# Reading an interface side chain by side chain: a minibinder for a Uma2 endonuclease

How can a small protein grip a surface that mixes greasy side chains with hydroxyls, acids and exposed backbone? Covering hydrocarbon releases water, but covering a polar group is costly unless it finds a new partner. That is the problem posed by our target, a Uma2 family endonuclease from Actinomycetota, or possibly one domain of it.

Target sequence: MTTMRATIPTGPWTVADLDDLPRDSPTVRYELIDGALLVTSEPTLQHQRVNARLLRVLQDAAPPGLEVFLPIDVRLSPVRQIVPDITVVRSSDATGKRLSGRPLLVVEVQSPSTRAVDLTLKRRVLEETGVPSYWLVEPDALVLTVLELDGGTYREVARVSGDQPFDAVRPFPVRIVPADLSR

The starting binder, 63 residues long: IIIRVNEDMSEEDFKVIKKLIKIARKKGVDVKIILESENGEYEFWDEGLEEFLKFMKIKLEKK

In silico complex, binder last:
């Protein structure tokens, strides 16, 4: 538990630089936010349980023309690429190797190590990109926070926990009960 | 490079993290590790990276 003083400089990473990074582990993820490379390791079982169950609920409810993905690369600019836990997109944007448009919904299932980034850097990046909906799930507390874009900034339109339902309209009609994501 | 990891990471993930540190050093890019532990978050950089490597080696050997 020792820290050295120093401002940690980062190189100007671009999305093209991500292709040269090691891919030996399927659970290590690389994200790029304004030229800074973020590397995260394997999530906990509870994180994966909540993620898998939310993915299933969203996939079952998605109408034709919309797709719900497991983590995929979401390239937002030459210096911005994120890998959300769940991404909802138009099928017309998912015809190639990479997503070609902006998502309709990004969901992050939080961990203590990612919570601050999800609430600050990623929130700002998603607002600037114009992603209509951003959901945050606390997997241990079973809290869903729903942010929707309004005039260029996100507003919290719902915060539900436990057995409290959230009845989404965007990106499509679907009911989420946070406690069901852990059962 | 900012690498965020949990102290319970797998040996496979740790091998990737070690490779990333080597790549960054070869390219002259600074690395900062943020390690999530039961007792909070710890940051490692520069000389502190060796402390991180030692800590994780011991942690994984106990598994």
């Amino acid at each position: 538990m020792t820290t050295m003083r120093a401002t940690i400089p980062t190189g100007p990473w671009t999305v093209a630089d991500l292709d040269d990074l090691p891919r030996d582990s399927p659970t290590v993820r690389y994200e790029l936010i304004d030229g800074a490379l973020l590397v995260t390791s394997e999530p906990t079982l509870q994180h994966q349980r909540v993620n898998a169950r939310l993915l299933r609920v969203l996939q079952d409810a998605a109408p034709p023309g919309l797709e719900v993905f497991l983590p995929i690369d979401v390239r937002l600019s030459p210096v911005r690429q994120i890998v959300p836990d769940i991404t909802v997109v138009r099928s017309s944007d998912a015809t190639g190797k990479r997503l070609s448009g902006r998502p309709l919904l990004v969901v992050e299932v939080q961990s203590p190590s990612t919570r601050a980034v999800d609430l600050t850097l990623k929130r700002r990046v998603l607002e600037e990109t114009g992603v209509p909906s951003y959901w945050l799930v606390e997997p241990d507390a079973l809290v869903l926070t729903v942010l929707e874009l309004d005039g260029g900034t996100y507003r919290e339109v719902a915060r539900v926990s436990g057995d409290q339902p959230f009845d989404a309209v965007r990106p499509f009609p679907v009911r989420i009960v946070p406690a069901d994501l852990s059962r | 490079i900012i690498i965020r990891v949990n102290e319970d990471m797998s040996e496979e993930d740790f091998k990737v993290i070690k490779k990333l540190i080597k790549i960054a050093r070869k390219k002259g890019v600074d690395v900062k590790i943020i390690l999530e532990s039961e007792n909070g978050e710890y940051e490692f950089w520069d000389e502190g990276l060796e402390e991180f490597l030692k800590f994780m080696k011991i942690k994984l050997e106990k598994k």

Every structure and binding change here is a computational prediction, unconfirmed by measurement. The starting design has no reliable bound position. Each candidate makes swaps in the best design so far and is compared with it. Residues belong to the binder unless marked as the target's.

## 1. I2V and D30L

With I2V in the first strand and D30L in a loop, predicted binding is essentially unchanged. One swap trims a methyl group and the other removes a charge, but the binder still has no dependable placement, so there are no contacts to interpret. The starting design stays.

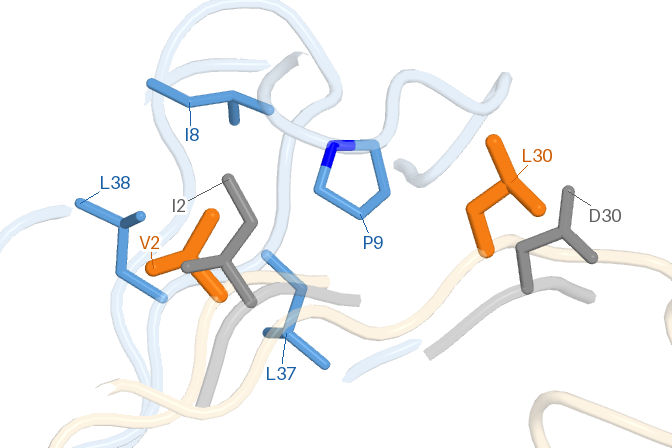
I2V and D30L near target I8, P9, L37 and L38, with old side chains gray, new ones orange and target residues blue. The close-ups each come from a single predicted structure, whose polar contacts are dashed; the discussion ignores those that don't recur across predictions.

## 2. I33V and E36D

I33V and E36D, both in the second strand, make the modelled interaction stronger, and a defined complex appears. D36 rests against target P112 and S113, hydrogen bonding to that serine's side chain and backbone. V33 makes no lasting contact. Aspartate's short reach plausibly suits these polar groups, though either swap could be responsible. Both are carried forward.

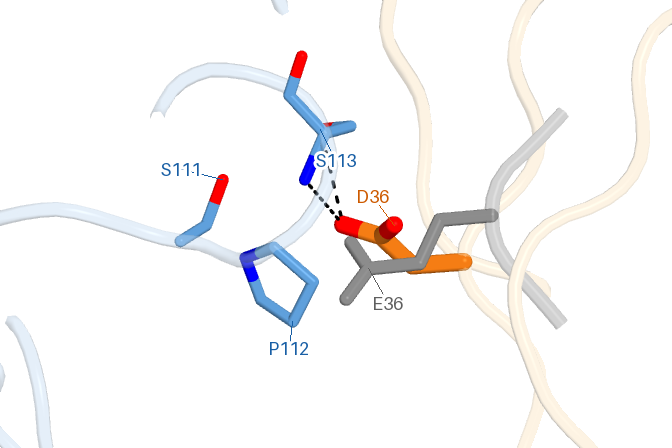
E36D beside target S111, P112 and S113.

## 3. V16W and L20I

The first-helix swaps V16W and L20I underperform badly in silico. V16 had nestled against target D24, S25 and V28, and L20 against target P22, Y30 and V39. Now the binder cannot be placed reliably. Tryptophan may be too bulky, or isoleucine's branch near the backbone may fit poorly. Neither is kept.

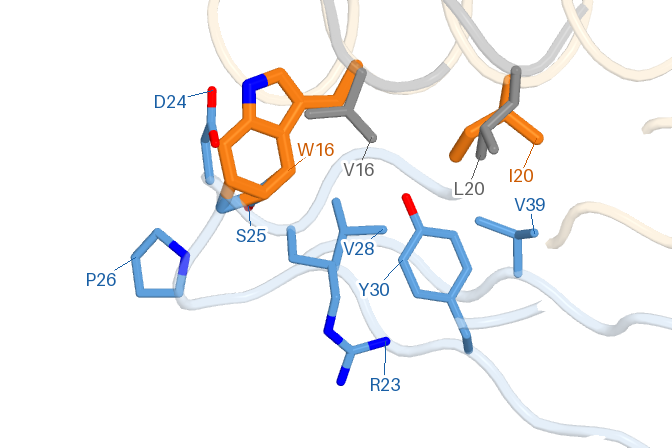
V16W and L20I among target D24, S25, V28, Y30 and V39.

## 4. I2Q and R4K

Predicted binding is reduced by I2Q and R4K in the first strand, and the complex again becomes uncertain. The old residues paired backbone to backbone with the target, I2 with its L37 and V39, and R4 with its V39 and S41. R4 also lay across target T40, S113, T114 and V117. Glutamine and lysine retain those backbone groups, so side-chain fit or strand preference is the likelier problem. Both are dropped.

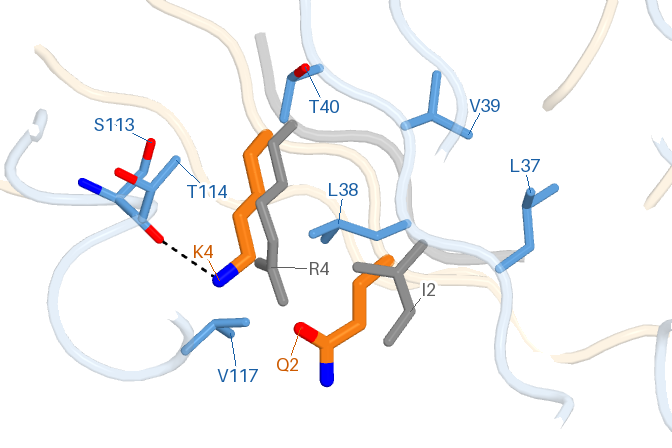
R4K and I2Q along target L37 to T40, with S113, T114 and V117.

## 5. R4Q and W45Y

A candidate carrying R4Q and the loop swap W45Y is expected to be a stronger binder. Q4 keeps arginine's hydrogen bonds to the backbone of target V39 and S113, and its packing on target T40, S113 and T114, but loses touch with target S41 and V117. Position 45 has no persistent contact before or after. A neutral amide may suit this hydroxyl-rich patch, although the contacts show no obvious gain. Both swaps stay.

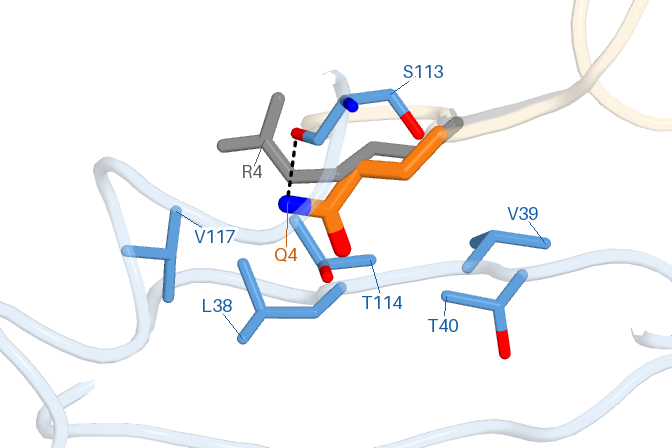
R4Q near target V39, T40, S113 and T114.

## 6. K27R and E41V

K27R in the first helix and E41V in the third strand together outperform the best design so far in silico. R27 gives up lysine's contact with target T10, while V41 touches target P112 as glutamate did. Hydrocarbon is probably a better neighbor than a charge for that proline ring. Elsewhere, Q4 gains a backbone bond to target S41, and I23 meets target P22. The pair is retained.

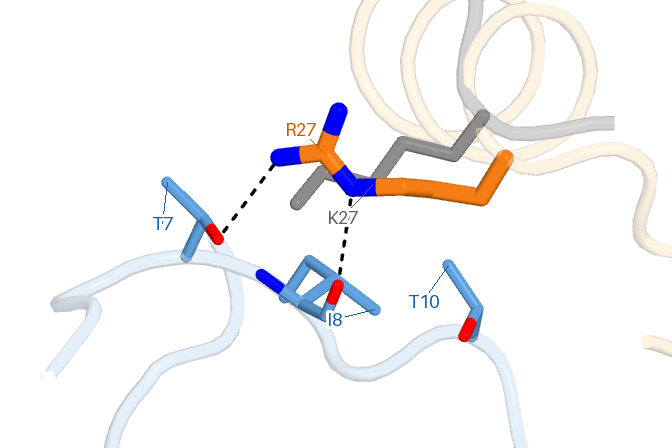
K27R near target T7, I8 and T10.

## 7. I2M and V41A

Swapping in I2M and V41A is predicted to be harmless but no help. M2 preserves the strand pairing and extends its packing from target L38 to target I8 and P9. A41 still reaches target P112, and K32 picks up target T7 and P9. Extra contacts evidently need not pay off, and the best design so far stands.

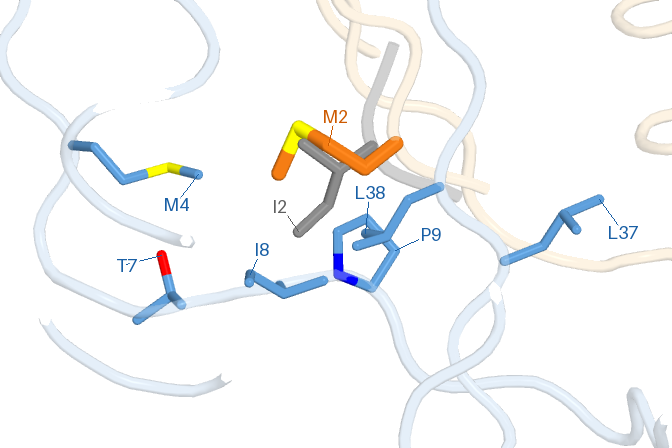
I2M beside target I8, P9, L37 and L38.

## 8. V16K and L20M

With V16K and L20M, the modelled interaction gets much weaker. K16 forms a salt bridge with target D24 and a hydrogen bond with target S25, but abandons target V28. M20 keeps target Y30 and V39, trading target P22 for target M4. N6 also loses its bond to target E42. The new polar contacts may not repay the loss of snug nonpolar packing. Both swaps are discarded.

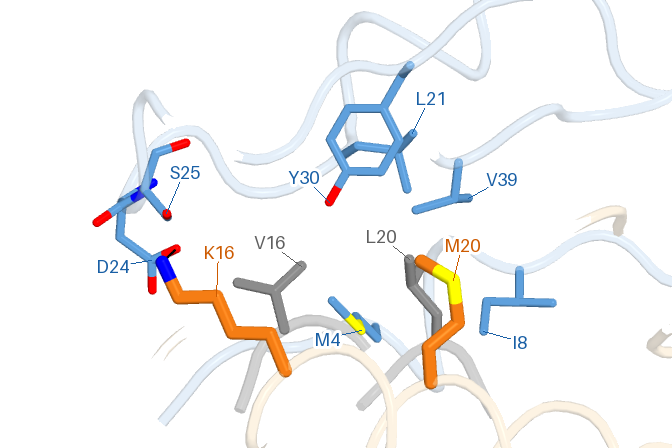
V16K and L20M with target M4, D24, S25, Y30 and V39.

## 9. L20A and R27L

L20A plus R27L is expected to give a far weaker binder. Alanine falls short of target P22, Y30 and V39, all of which leucine touched. L27 gains target T10, while Q4 and D36 lose their bonds to the backbone of target S113. An unfilled hydrophobic patch is the likely culprit, though the swaps come as a pair. Neither survives.

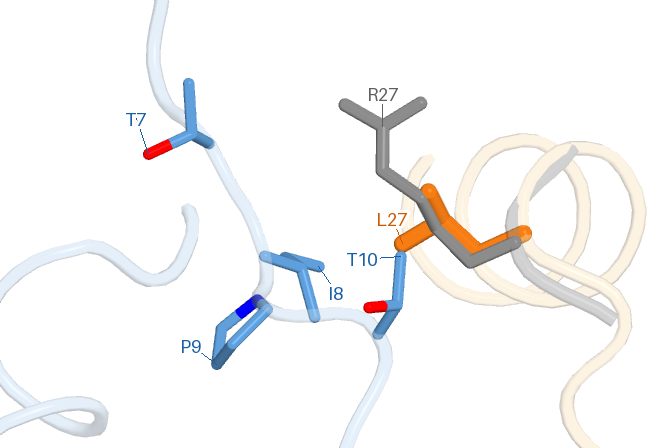
R27L near target T7, I8, P9 and T10.

## 10. L20P

On its own, L20P is predicted to be very harmful. Of leucine's partners, proline keeps only target V39, and K19 loses its salt bridge to target D24. Proline also lacks the backbone NH that a helix relies on, so distortion may compound the lost packing. Leucine stays.

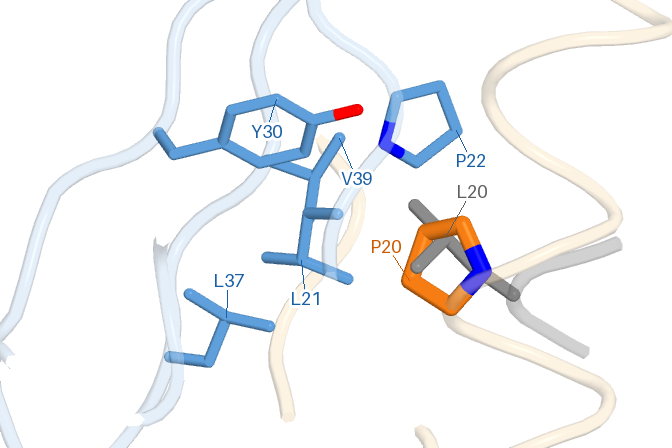
L20P facing target P22, Y30 and V39.

## 11. V5S and D13N

V5S in the first strand and D13N in the first helix leave predicted binding about the same. S5 hydrogen bonds to target S41, where valine packed. N13 keeps aspartate's bonds to target S25 and T27 and bonds to target E42 without the former clash of negative charges, but stops packing on target V28 and S41. Gains and losses may cancel, and nothing is carried forward.

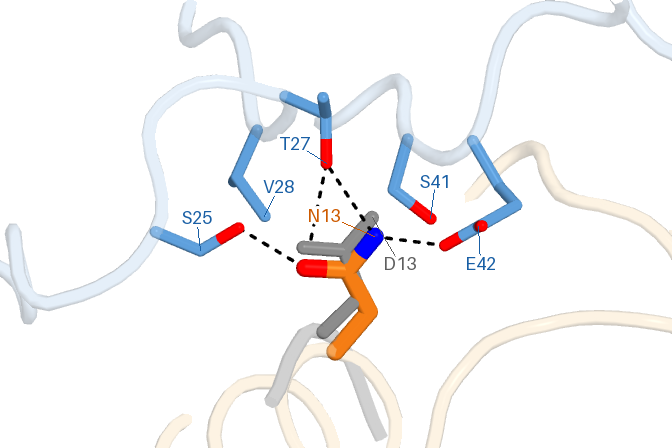
D13N among target S25, T27, V28, S41 and E42.

## 12. N6S and V16T

The combination of N6S, in the first strand, and V16T underperforms in silico. S6 loses asparagine's bond to the backbone of target E42 and only grazes target S41. T16 keeps target V28, adds target P22 and bonds to the backbone of target S25, but no longer packs on target D24. Serine may be too short, or threonine too polar. Both are set aside.

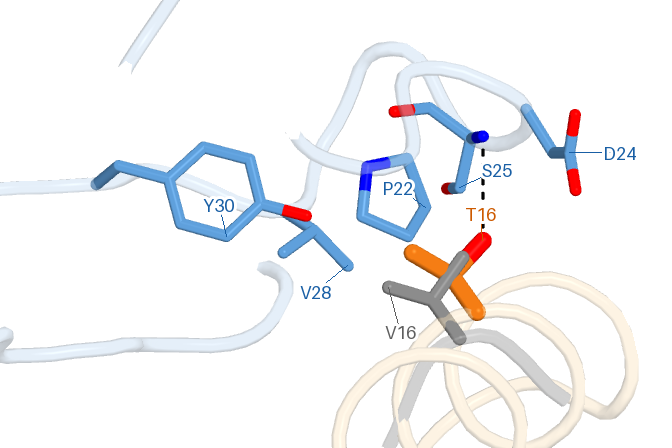
V16T near target P22, D24, S25 and V28.

## 13. I1M

The single swap I1M, at the start of the first strand, is predicted to be helpful. Both residues lie against target W13 and L37, so the contacts alone do not explain the gain. Flexible methionine may settle more comfortably against the tryptophan ring. It joins the best design so far.

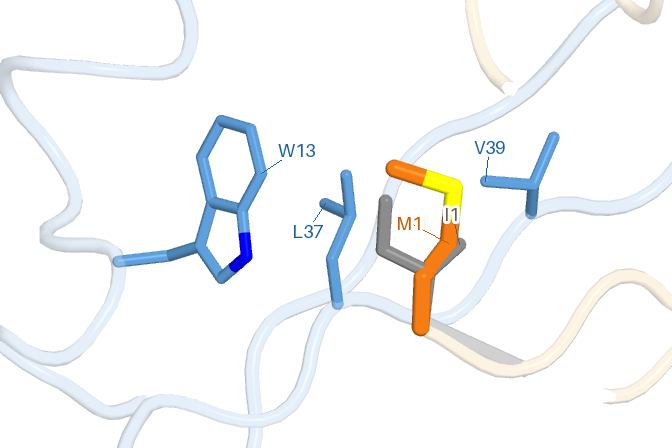
I1M beside target W13, L37 and V39.

## 14. D13M and K19R

After D13M and K19R, both in the first helix, the modelled interaction gets weaker. R19 reproduces lysine's contact with target P22 and salt bridge to target D24. M13 touches target V28, S41 and E42 but cannot make aspartate's hydrogen bonds to target S25, T27 and E42, which points to position 13 as the likelier cause. The swaps are dropped.

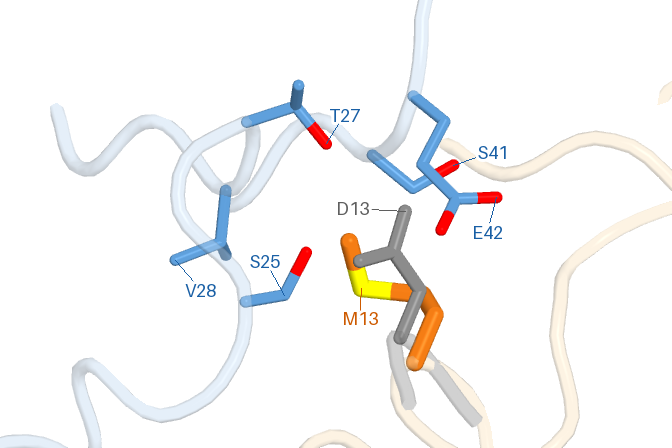
D13M amid target S25, T27, V28, S41 and E42.

## 15. S10P and E12R

Predicted binding is improved by S10P, in the loop before the first helix, and E12R, within that helix. P10 leans on target E42, where serine had no consistent contact. Glutamate merely brushed target S25, whereas R12 packs against it and forms a salt bridge with target E42. Complementary charge and a stiffer loop could both contribute. Both swaps are kept.

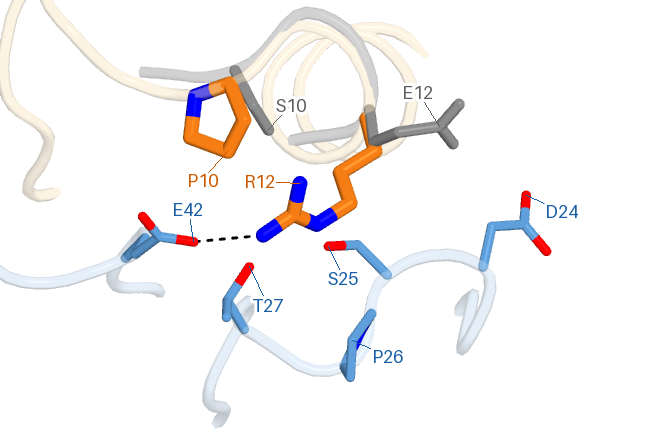
E12R and S10P near target D24, S25 and E42.

## 16. Q4Y and D13V

Q4Y with D13V is expected to make a weaker binder. Y4 spreads onto target L38 and V117 but loses glutamine's bond to the backbone of target S113. V13 only skims its neighbors, forfeiting the bonds to target S25, T27 and E42. Added packing apparently fails to replace these polar links, and neither swap is adopted.

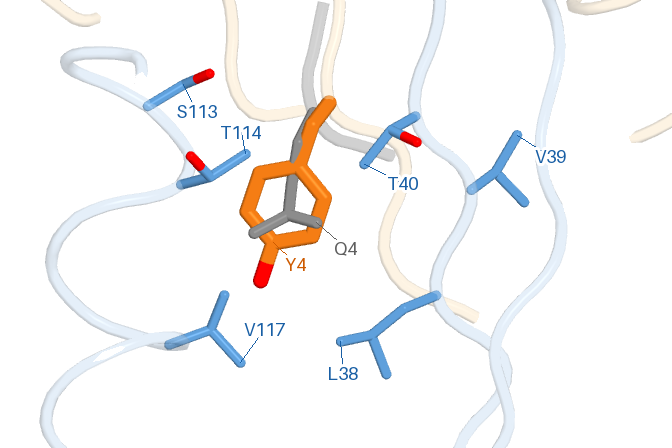
Q4Y against target L38, T40, S113, T114 and V117.

## The final design

Candidate 15 is the best overall: MIIQVNEDMPERDFKVIKKLIKIARKRGVDVKVILDSENGVYEFYDEGLEEFLKFMKIKLEKK

It carries I1M, R4Q, S10P, E12R, K27R, I33V, E36D, E41V and W45Y. Its interface is modelled with confidence, and it is expected to bind far more strongly than the starting design.

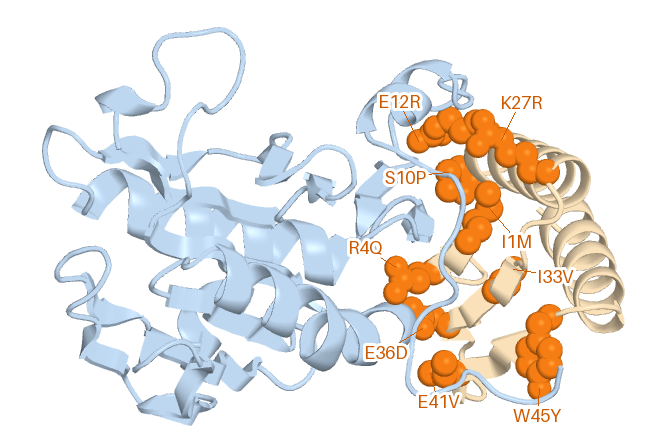
The final complex, with the target pale blue, the binder pale orange and side chains that differ from the start as orange spheres.

## What this target wants

The predictions favor a first strand that pairs with the backbone of target L37 and V39. Along it, they favor methionine at position 1 against target W13, a hydrophobic residue at 2, glutamine at 4 reaching target S113, and asparagine at 6 reaching target E42.

On the helix, they favor compact, nonpolar V16 against target V28, and L20 over target P22, Y30 and V39. Around these sit polar partners: aspartate or asparagine at 13 for target S25 and T27, and positive charges at 12 and 19 for target E42 and D24, with P10 also resting on that glutamate. Across the sheet, D36 hydrogen bonds to target S111 and S113, while a small nonpolar residue at 41 covers target P112.

The predictions argue against replacing L20, putting bulk or polarity at 16, or making 13 greasy. Most of these lessons come from paired swaps, so the preferences at individual positions remain inferences.